Substitutions in an antibody Fv against a bacterial acyl carrier protein

The starting design was an antibody Fv modelled against a bacterial acyl carrier protein, with its loops gathered around the target's N-terminal helix.

Target: MMEGQEMREKLLETAKQILKVNSIDLYKNRHDISEWDSLAHIQLVASIEEEFNLSIPFEEVANINCLADFLKYLEE

Starting Fv: VH: QVQLQQSGGGLVQPGGSMKIFCAASGFTFEEFAMDWVRQSPEKGLEWVAEIFKEALNAETYYAESVKGRFTITRDDSKSRMSLQMNSLRAEDTGIYYCSGHRRLRDYWGQGTTVTVSS VL: DIQLTQTPLSLPVSLGDQASISCRSSQSRLYKRLSNFLHWYLQKPGQSPKLLIYKLSKRASGVPDRFSGSGSGTDFTLKISSVEAEDLGVYFCSQNLEKRTFGGGTKLEIK

Here is the predicted structure of the unmutated complex.
């Protein structure tokens, strides 16, 4: 189990890689991030599910509105 | 040995500005996220701001009570973190600690007193 | 933001007493594993806070086994089985899953 700070760092690392950006805010709404389009959203969700070994219910995927929202689904 | 040495602080009038500093030694500063935590009798320990490592483009985050007024920065070449505090209010009075954290390593400076009073 | 509420604010004890300090979170329902990111700090007079217990129940280096942490959901507890003079000070719970927050503190002091 990673520490909380390191989990937020890993979210940023993954998002920067998937979205191909140099800078991204954990709390910024995805609709205000032009690189975070519908395809990128699917890719990001899949990558984070694999990276953190978590499962986001299909009906909740649309409710991921910022990177920090992924923290709500951490299991162990 | 690990040290976070703080400097700056003192008395300032409401609406004034101040910059406080945190100098690191004894660890690889560039690998650490750094933050400021302040302490007052009324509110206890209160997180103020955080700056991520340069590898993550030094992303910054602020408590709502200071957003827009405070700016956290780091200079890895000098192993130093700073907090610029503008438009200071009486409720900003307290002891300001710098803290560095990575994995389970959680380092704290000695504290710097900032007093905002007329 | 995840708010942490500590009780009591002051805990007067005699040396050798058991002591119990409570920390309650406002939003653990939204974060199933908040307990894995719940920590305890001790601040002795004139000193900076020092990590005492991390990840709910794990003692930091050099912390005696009279200190134990437990809890689940919204409710977390720090226990001291037999208080010693070196244990006096202010105890804070903290979480670092999201933006770091702290409980209001509990002052452990001699009667």
């Amino acid at each position: 189990m990673m520490e909380g700070q390191e989990m937020r760092e890993k979210l940023l690392e993954t998002a920067k890689q998937i979205l191909k950006v140099n800078s991204i805010d954990l709390y910024k709404n995805r609709h205000d991030i032009s690189e975070w389009d519908s395809l990128a959203h699917i890719q990001l969700v899949a990558s984070i599910e694999e990276e953190f070994n978590l499962s986001i219910p299909f009906e909740e995927v649309a409710n991921i509105n910022c990177l920090a929202d992924f923290l709500k689904y951490l299991e162990e | 040995q690990v040290q976070l040495q703080q400097s700056g602080g003192g008395l300032v009038q409401p609406g004034g500005s101040m910059k406080i500093f945190c100098a690191a030694s004894g660890f690889t500063f560039e690998e650490f996220a750094m933050d400021w935590v302040r302490q007052s009798p009324e509110k206890g320990l209160e997180w103020v701001a955080e700056i991520f490592k340069e590898a993550l483009n030094a992303e910054t985050y602020y408590a709502e009570s200071v957003k827009g007024r405070f700016t956290i920065t780091r200079d890895d070449s000098k192993s130093r973190m700073s907090l610029q505090m503008n438009s200071l209010r009486a409720e900003d009075t307290g002891i300001y600690y710098c803290s560095g954290h990575r994995r389970l390593r959680d380092y704290w400076g000695q504290g710097t007193t900032v007093t905002v009073s007329s | 933001d995840i708010q942490l509420t500590q009780t009591p604010l002051s805990l007067p004890v005699s040396l050798g007493d058991q002591a119990s300090i409570s920390c309650r979170s406002s939003q653990s329902r939204l974060y199933k594993r908040l307990s894995n990111f719940l920590h305890w700090y001790l601040q002795k007079p004139g000193q900076s806070p020092k990590l005492l217990i991390y990840k709910l129940s794990k003692r930091a280096s050099g912390v005696p086994d009279r200190f134990s942490g437990s809890g689940s959901g919204t409710d977390f507890t720090l226990k001291i089985s037999s208080v010693e003079a070196e244990d006096l000070g202010v105890y804070f719970c903290s979480q670092n899953l999201e933006k770091r927050t702290f409980g209001g503190g509990t002052k452990l002091e001699i009667k």

Numbering is sequential along each chain, with no antibody scheme applied. All structures and outcomes were computed, and none was measured by experiment.

Heavy-chain CDR-H2 lay along the target's helix from Arg8 to Lys16 and, with framework Tyr61, reached the target loop from Ser23 to Tyr27. CDR-H3 met target Gln5 and Glu6. The light chain covered the target's N-terminus and its C-terminal stretch from Leu71 to Glu76. Each variant was compared with the parent sequence, meaning the best design up to that point.

1. Heavy-chain p.Ala33Leu + light-chain p.Leu30Ser. Ala33 in CDR-H1 rested against target Gln5, while Leu30 in CDR-L1 only grazed target Lys72. Predicted binding was improved, and this became the parent sequence. Leu33 stayed against Gln5, Ser30 settled against Lys72, and light-chain Asn36 gained a hydrogen bond to the target's Glu75 backbone. A smaller residue may have let CDR-L1 sit closer, though neither substitution was tried alone.

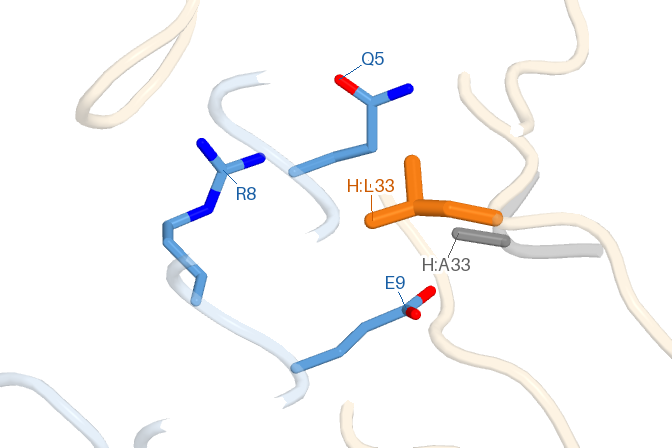
Heavy-chain p.Ala33Leu beside target Gln5, Arg8 and Glu9, with the old side chain gray, the new one orange and target residues blue. Dashes in these pictures mark polar contacts in a single prediction; the text counts only contacts that most of the models share.

2. Light-chain p.Ser30Arg. The serine lay against target Lys72. This variant ranked lower. Arginine put a positive charge near the lysine, and light-chain Lys32 lost its backbone hydrogen bond to that residue and its packing with target Tyr73 and Glu75. Repulsion probably disturbed the loop.

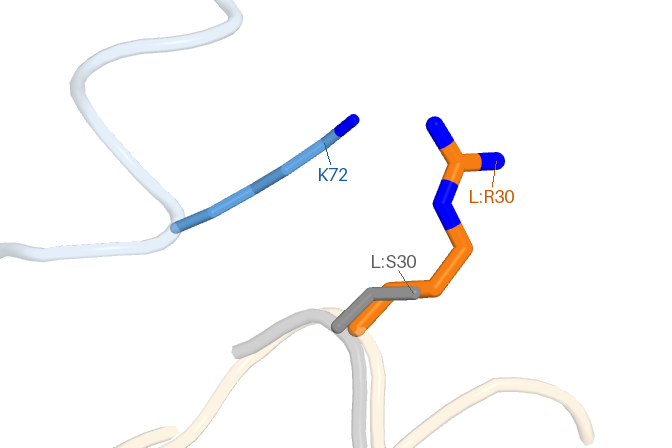
Light-chain p.Ser30Arg beside target Lys72.

3. Light-chain p.Arg33Pro + p.Asn36Ser. In CDR-L1, Arg33 leaned on target Glu75, while Asn36 hydrogen-bonded to the Glu75 backbone and touched target Glu76. The modelled interaction got much weaker. Neither replacement held a stable contact. Proline restricts the backbone and serine has a shorter reach, so either could have loosened the hold on the acidic tail.

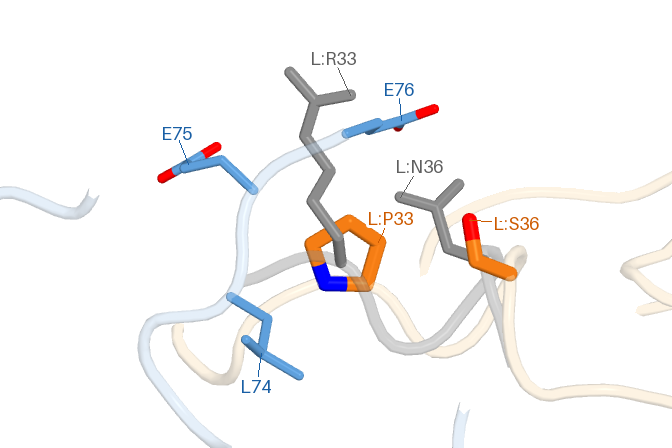
Light-chain p.Arg33Pro + p.Asn36Ser with target Leu74, Glu75 and Glu76.

4. Heavy-chain p.Phe52Tyr. This CDR-H2 ring sat against target Arg8, Glu9 and Leu12. The variant was a better predicted binder and was carried forward. Tyrosine kept that packing and added a hydrogen bond to Arg8. The likely advantage was a hydroxyl that suited the polar surroundings without disturbing the ring's fit.

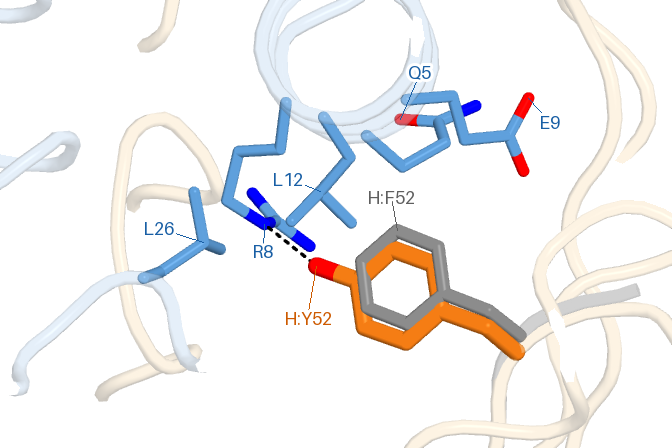
Heavy-chain p.Phe52Tyr among target Gln5, Arg8, Glu9, Leu12 and Leu26.

5. Heavy-chain p.His101Thr. The CDR-H3 histidine contacted target Gln5. Predicted binding was essentially unchanged, and the parent sequence was kept. Threonine touched both Gln5 and target Met2, while light-chain Asn96 lost its hydrogen bond to Gln5. Gains and losses may have cancelled, and the imidazole seemed dispensable.

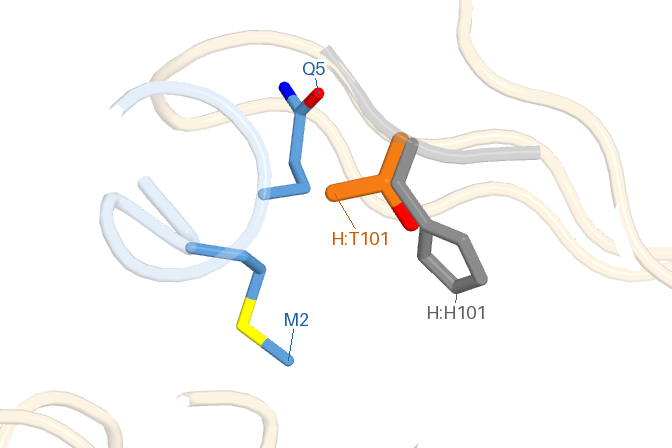
Heavy-chain p.His101Thr with target Met2 and Gln5.

6. Heavy-chain p.Leu56Tyr + light-chain p.Leu97Ile. Leu56 in CDR-H2 lay across target Glu9 and Glu13, with a backbone hydrogen bond to target Lys16. Leu97 in CDR-L3 touched target Leu71 and bonded through its backbone to target Arg8. By the model, the pair was less likely to bind. Ile97 kept its contacts and added target Leu74, but Tyr56 lost the Lys16 bond, and heavy-chain Glu59 lost its bond to the target's Ile24 backbone. That suggests a displaced CDR-H2, without clearing the isoleucine.

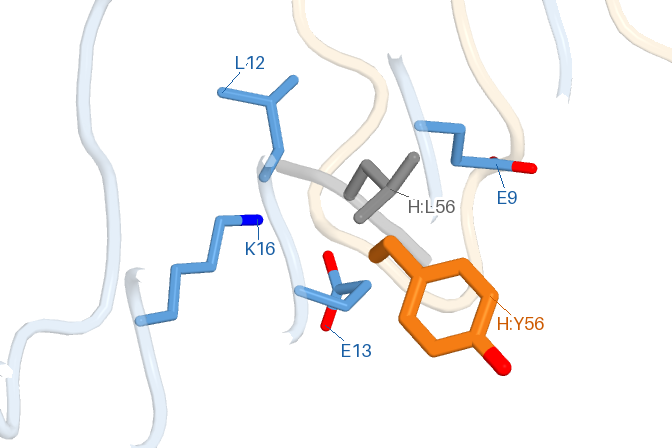
Heavy-chain p.Leu56Tyr with target Glu9, Leu12, Glu13 and Lys16.

7. Heavy-chain p.Glu59Asp + light-chain p.Tyr31Ser. Glu59 in CDR-H2 hydrogen-bonded to target Ser23 and the Ile24 backbone, and Tyr31 in CDR-L1 covered target Leu71 and Lys72. Predicted binding was sharply reduced, and the Fv could not be placed reliably. Shortening the acid and removing the ring may have weakened separate anchors at once, but their shares are unknown.

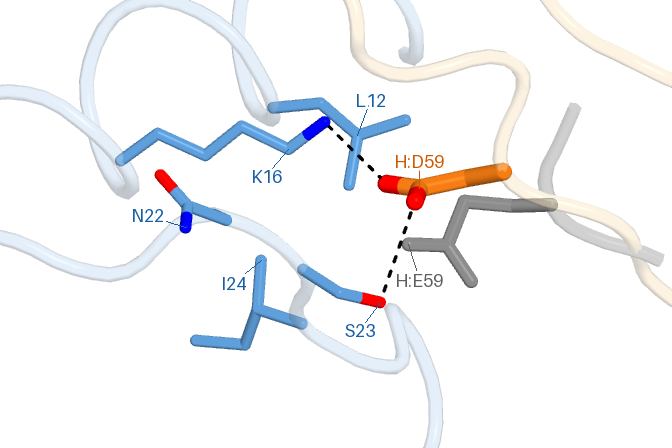
Heavy-chain p.Glu59Asp with target Lys16, Ser23 and Ile24.

8. Light-chain p.Ser30Arg, now on the parent sequence carrying heavy-chain Tyr52. The serine still sat against target Lys72. The result was a poorer predicted binder. Arginine again came close to the lysine, although light-chain Lys55 gained a hydrogen bond to the target's Met1 backbone. The close like charges were common to both attempts, making repulsion the likeliest explanation.

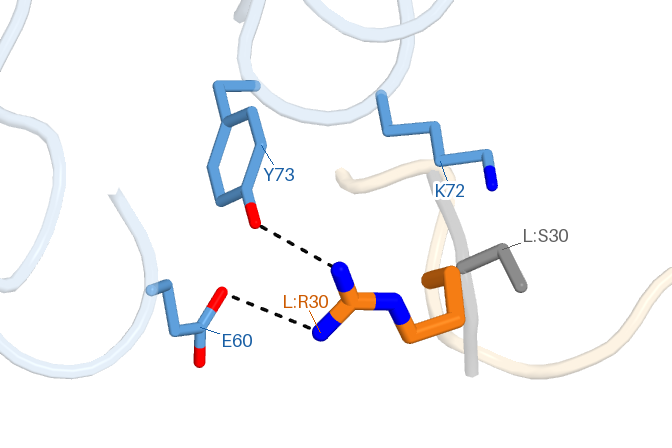
Light-chain p.Ser30Arg with target Glu60, Lys72 and Tyr73.

9. Heavy-chain p.Leu104Pro + light-chain p.Lys55Gln. Leu104 in CDR-H3 rested on target Glu3, and Lys55 in CDR-L2 skimmed the target from Met1 to Glu3. The variant ranked far lower. Gln55 remained marginal, Pro104 made no lasting contact, and heavy-chain Arg103 shifted from target Glu6 toward Met1 and Glu3. Proline may have reshaped CDR-H3, and losing a positive charge near Glu3 could also have mattered.

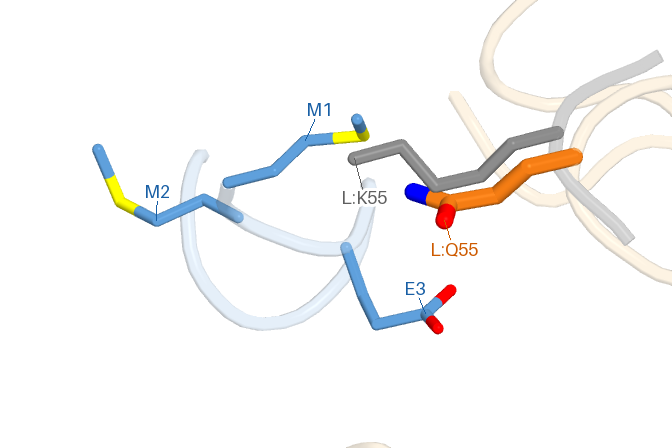
Light-chain p.Lys55Gln with target Met1, Met2 and Glu3.

10. Heavy-chain p.Arg102Leu + light-chain p.Asn36Met. Arg102 in CDR-H3 only brushed target Gln5 and Glu6, whereas Asn36 hydrogen-bonded to the backbone of target Glu75 and Glu76. The modelled interaction got weaker. Both replacements made only glancing contact, and heavy-chain Arg103 let go of Glu6. Methionine cannot reproduce the amide's bonds, and leucine removed a charge near an acidic patch, so both may have contributed.

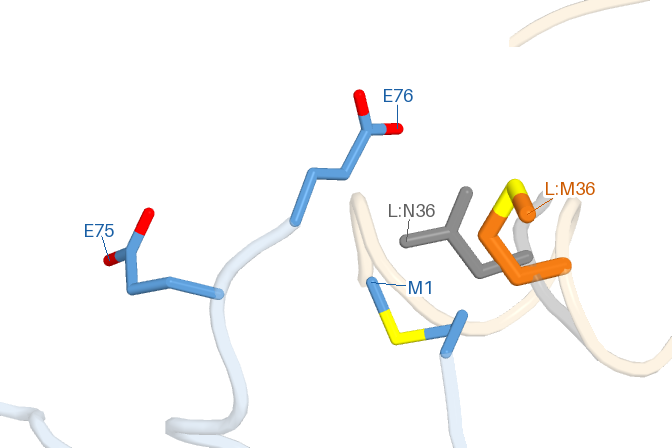
Light-chain p.Asn36Met with target Met1, Glu75 and Glu76.

11. Light-chain p.Arg33Asn. The arginine lay against target Glu75. Predicted binding was reduced. Asparagine hydrogen-bonded to the backbone of target Leu71 and Leu74, but light-chain Lys32 lost its hold on target Lys72 and Tyr73. The new bonds apparently did not make up for that, or for losing a long, positive side chain beside the acidic tail.

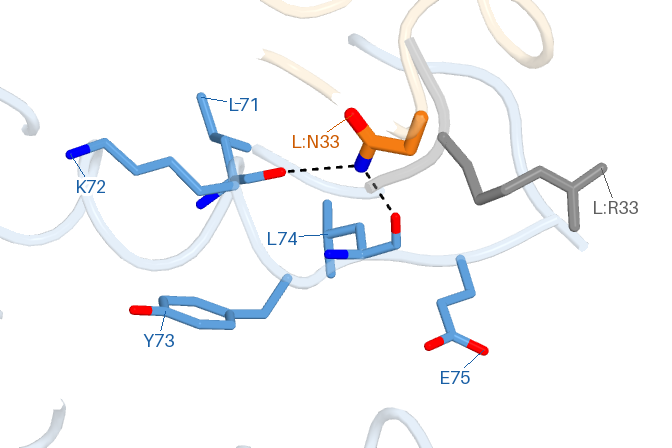
Light-chain p.Arg33Asn with the target stretch from Leu71 to Glu75.

12. Heavy-chain p.Glu59Trp. The glutamate was hydrogen-bonded to target Ser23 and the Ile24 backbone. The model rated this variant much less likely to bind. Tryptophan lay against target Leu12, Ser23 and Ile24 without making those bonds, and heavy-chain Leu56 lost its backbone bond to target Lys16. This site seems to need a well-placed polar group more than extra surface.

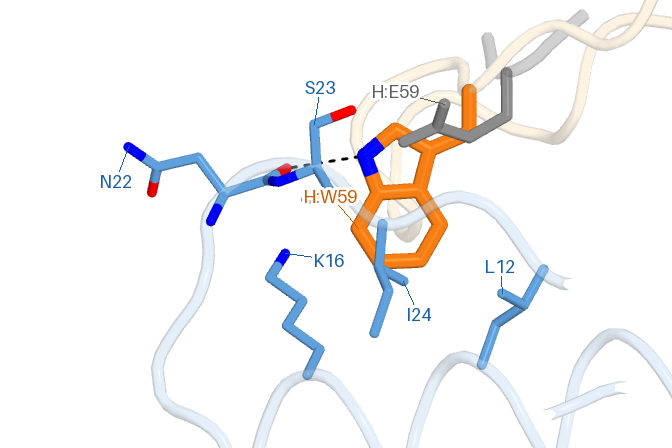
Heavy-chain p.Glu59Trp with target Leu12, Lys16, Ser23 and Ile24.

13. Light-chain p.Asn96Tyr + p.Glu98Tyr. Both CDR-L3 residues made backbone hydrogen bonds to target Arg8, and Asn96 also bonded to target Gln5. The variant ranked higher and became the parent sequence. Tyr96 kept its backbone bond and lay against Arg8, while Tyr98 reached target Tyr27 and Ala68. The added aromatic packing plausibly outweighed the lost polar contacts, including the salt bridge from heavy-chain Glu50 to Arg8. Neither tyrosine can be credited alone.

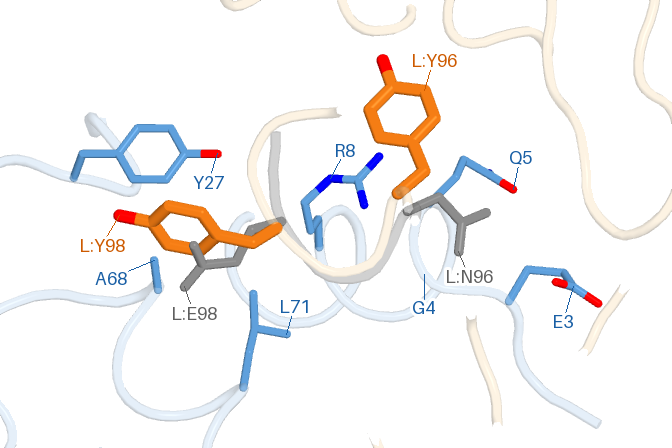
Light-chain p.Asn96Tyr + p.Glu98Tyr with target Gln5, Arg8, Tyr27 and Ala68.

14. Heavy-chain p.Leu56Lys + p.Leu104Arg. Leu56 contacted target Glu9, Glu13 and Lys16, and Leu104 touched target Glu3. This was a far poorer predicted binder, with no dependable model of the complex, so contacts cannot explain the result. The nearby glutamates might have seemed inviting for positive charges, but Lys56 would also have been near Lys16, and leucine packing was given up at both sites.

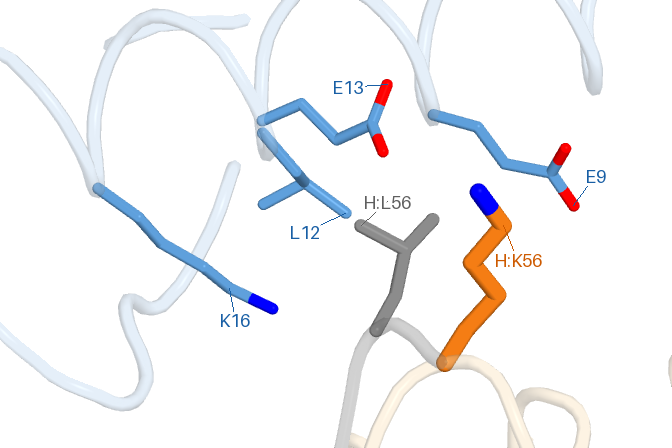
Heavy-chain p.Leu56Lys with target Glu9, Leu12, Glu13 and Lys16.

15. Heavy-chain p.Arg103His + light-chain p.Tyr96Met. Arg103 in CDR-H3 formed a salt bridge with target Glu6 and a backbone bond to target Gln5, while Tyr96 lay against target Arg8. The variant ranked lower. Histidine hydrogen-bonded to Glu6 without the salt bridge, and methionine kept only the backbone bond to Arg8. Either loss could account for the decline, which came despite heavy-chain Glu50 pairing with Arg8 again.

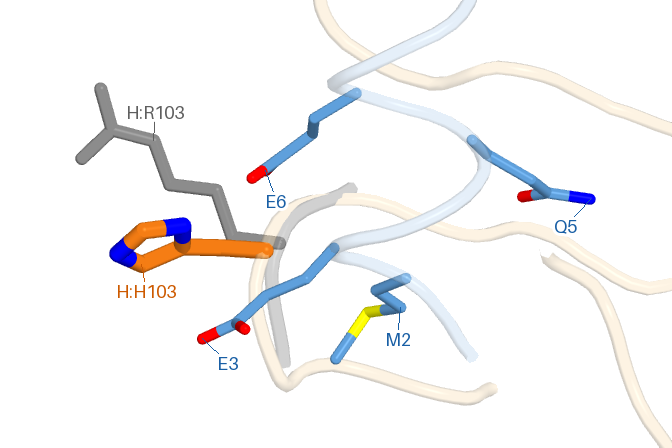
Heavy-chain p.Arg103His with target Met2, Glu3, Gln5 and Glu6.

16. Heavy-chain p.Asn57Tyr + light-chain p.Arg33Trp. Asn57 in CDR-H2 grazed target Lys16, Asn22 and Ser23. Arg33 now ran along target Leu74 to Glu76 and formed a salt bridge with Glu76. Predicted binding was greatly reduced. Tyr57 stayed peripheral, whereas Trp33 left the tail for target Lys72, and light-chain Tyr31 lost contact with target Leu71 and Lys72. Disruption of CDR-L1 seems the likelier cause, though it was not isolated.

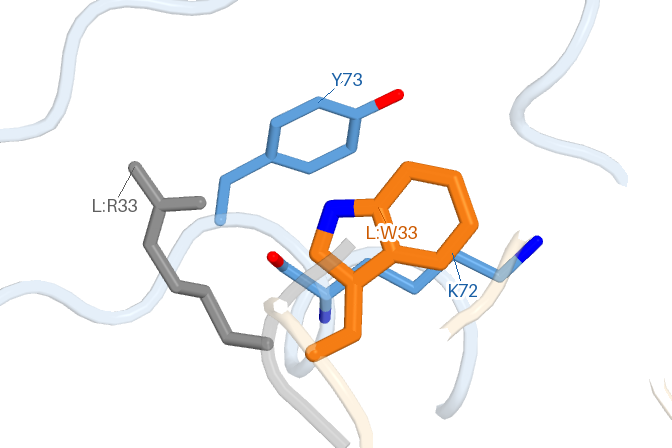
Light-chain p.Arg33Trp with target Lys72 and Tyr73, the old binder laid onto the new pose.

17. Light-chain p.Phe37Val. This CDR-L1 ring nestled among target Glu3, Gly4, Met7 and Leu74, where the two ends of the target meet. The modelled interaction became far weaker. Valine only just reached Gly4, and heavy-chain Tyr52 and Leu104 lost contact with target Arg8 and Glu3, respectively. It was probably too small to fill the site, with effects that spread across the interface.

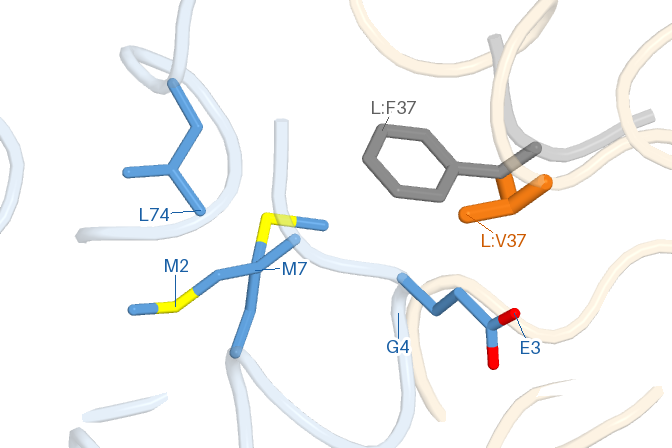
Light-chain p.Phe37Val with target Glu3, Gly4, Met7 and Leu74.

The best design was variant 13, which carried heavy-chain p.Ala33Leu + p.Phe52Tyr and light-chain p.Leu30Ser + p.Asn96Tyr + p.Glu98Tyr. It ranked far above the start, and its interface was predicted with confidence.

Final Fv: VH: QVQLQQSGGGLVQPGGSMKIFCAASGFTFEEFLMDWVRQSPEKGLEWVAEIYKEALNAETYYAESVKGRFTITRDDSKSRMSLQMNSLRAEDTGIYYCSGHRRLRDYWGQGTTVTVSS VL: DIQLTQTPLSLPVSLGDQASISCRSSQSRSYKRLSNFLHWYLQKPGQSPKLLIYKLSKRASGVPDRFSGSGSGTDFTLKISSVEAEDLGVYFCSQYLYKRTFGGGTKLEIK

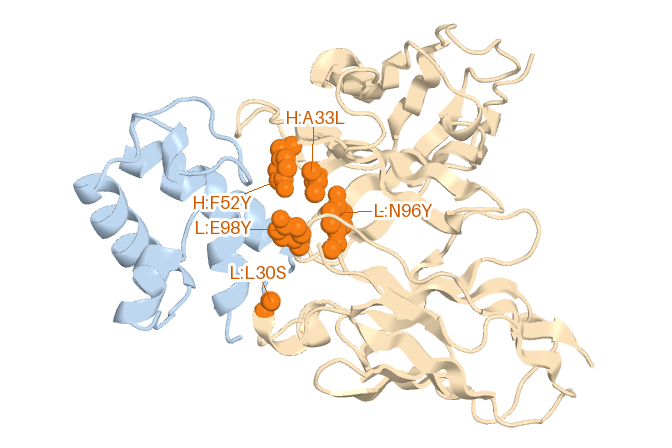
The final complex, with the target pale blue, the Fv pale orange and side chains that differ from the start as orange spheres.

Against this target, the predictions favor aromatic packing supported by well-placed polar groups. The clearest cases, each from a single substitution, were light-chain Phe37 between target Met7 and Leu74, heavy-chain Tyr52 hydrogen-bonding to target Arg8, heavy-chain Glu59 at target Ser23 and Ile24, and light-chain Arg33 along the acidic tail. Light-chain position 30 suited a small, neutral residue, while heavy-chain position 101 accepted histidine or threonine.

Paired substitutions gave less certain support to light-chain Tyr96 and Tyr98 against target Arg8 and Tyr27, Tyr31 over target Leu71, and Asn36 at the tail. The same holds for heavy-chain Arg103 at target Glu6 and the leucines at heavy-chain positions 33, 56 and 104.

The predictions argue against a positive charge at light-chain position 30 facing target Lys72, shrinking light-chain Phe37, or trading heavy-chain Glu59's hydrogen bonds for bulk. More tentatively, they discourage prolines in the contacting loops and swapping packed leucines for basic residues merely because target glutamates are close.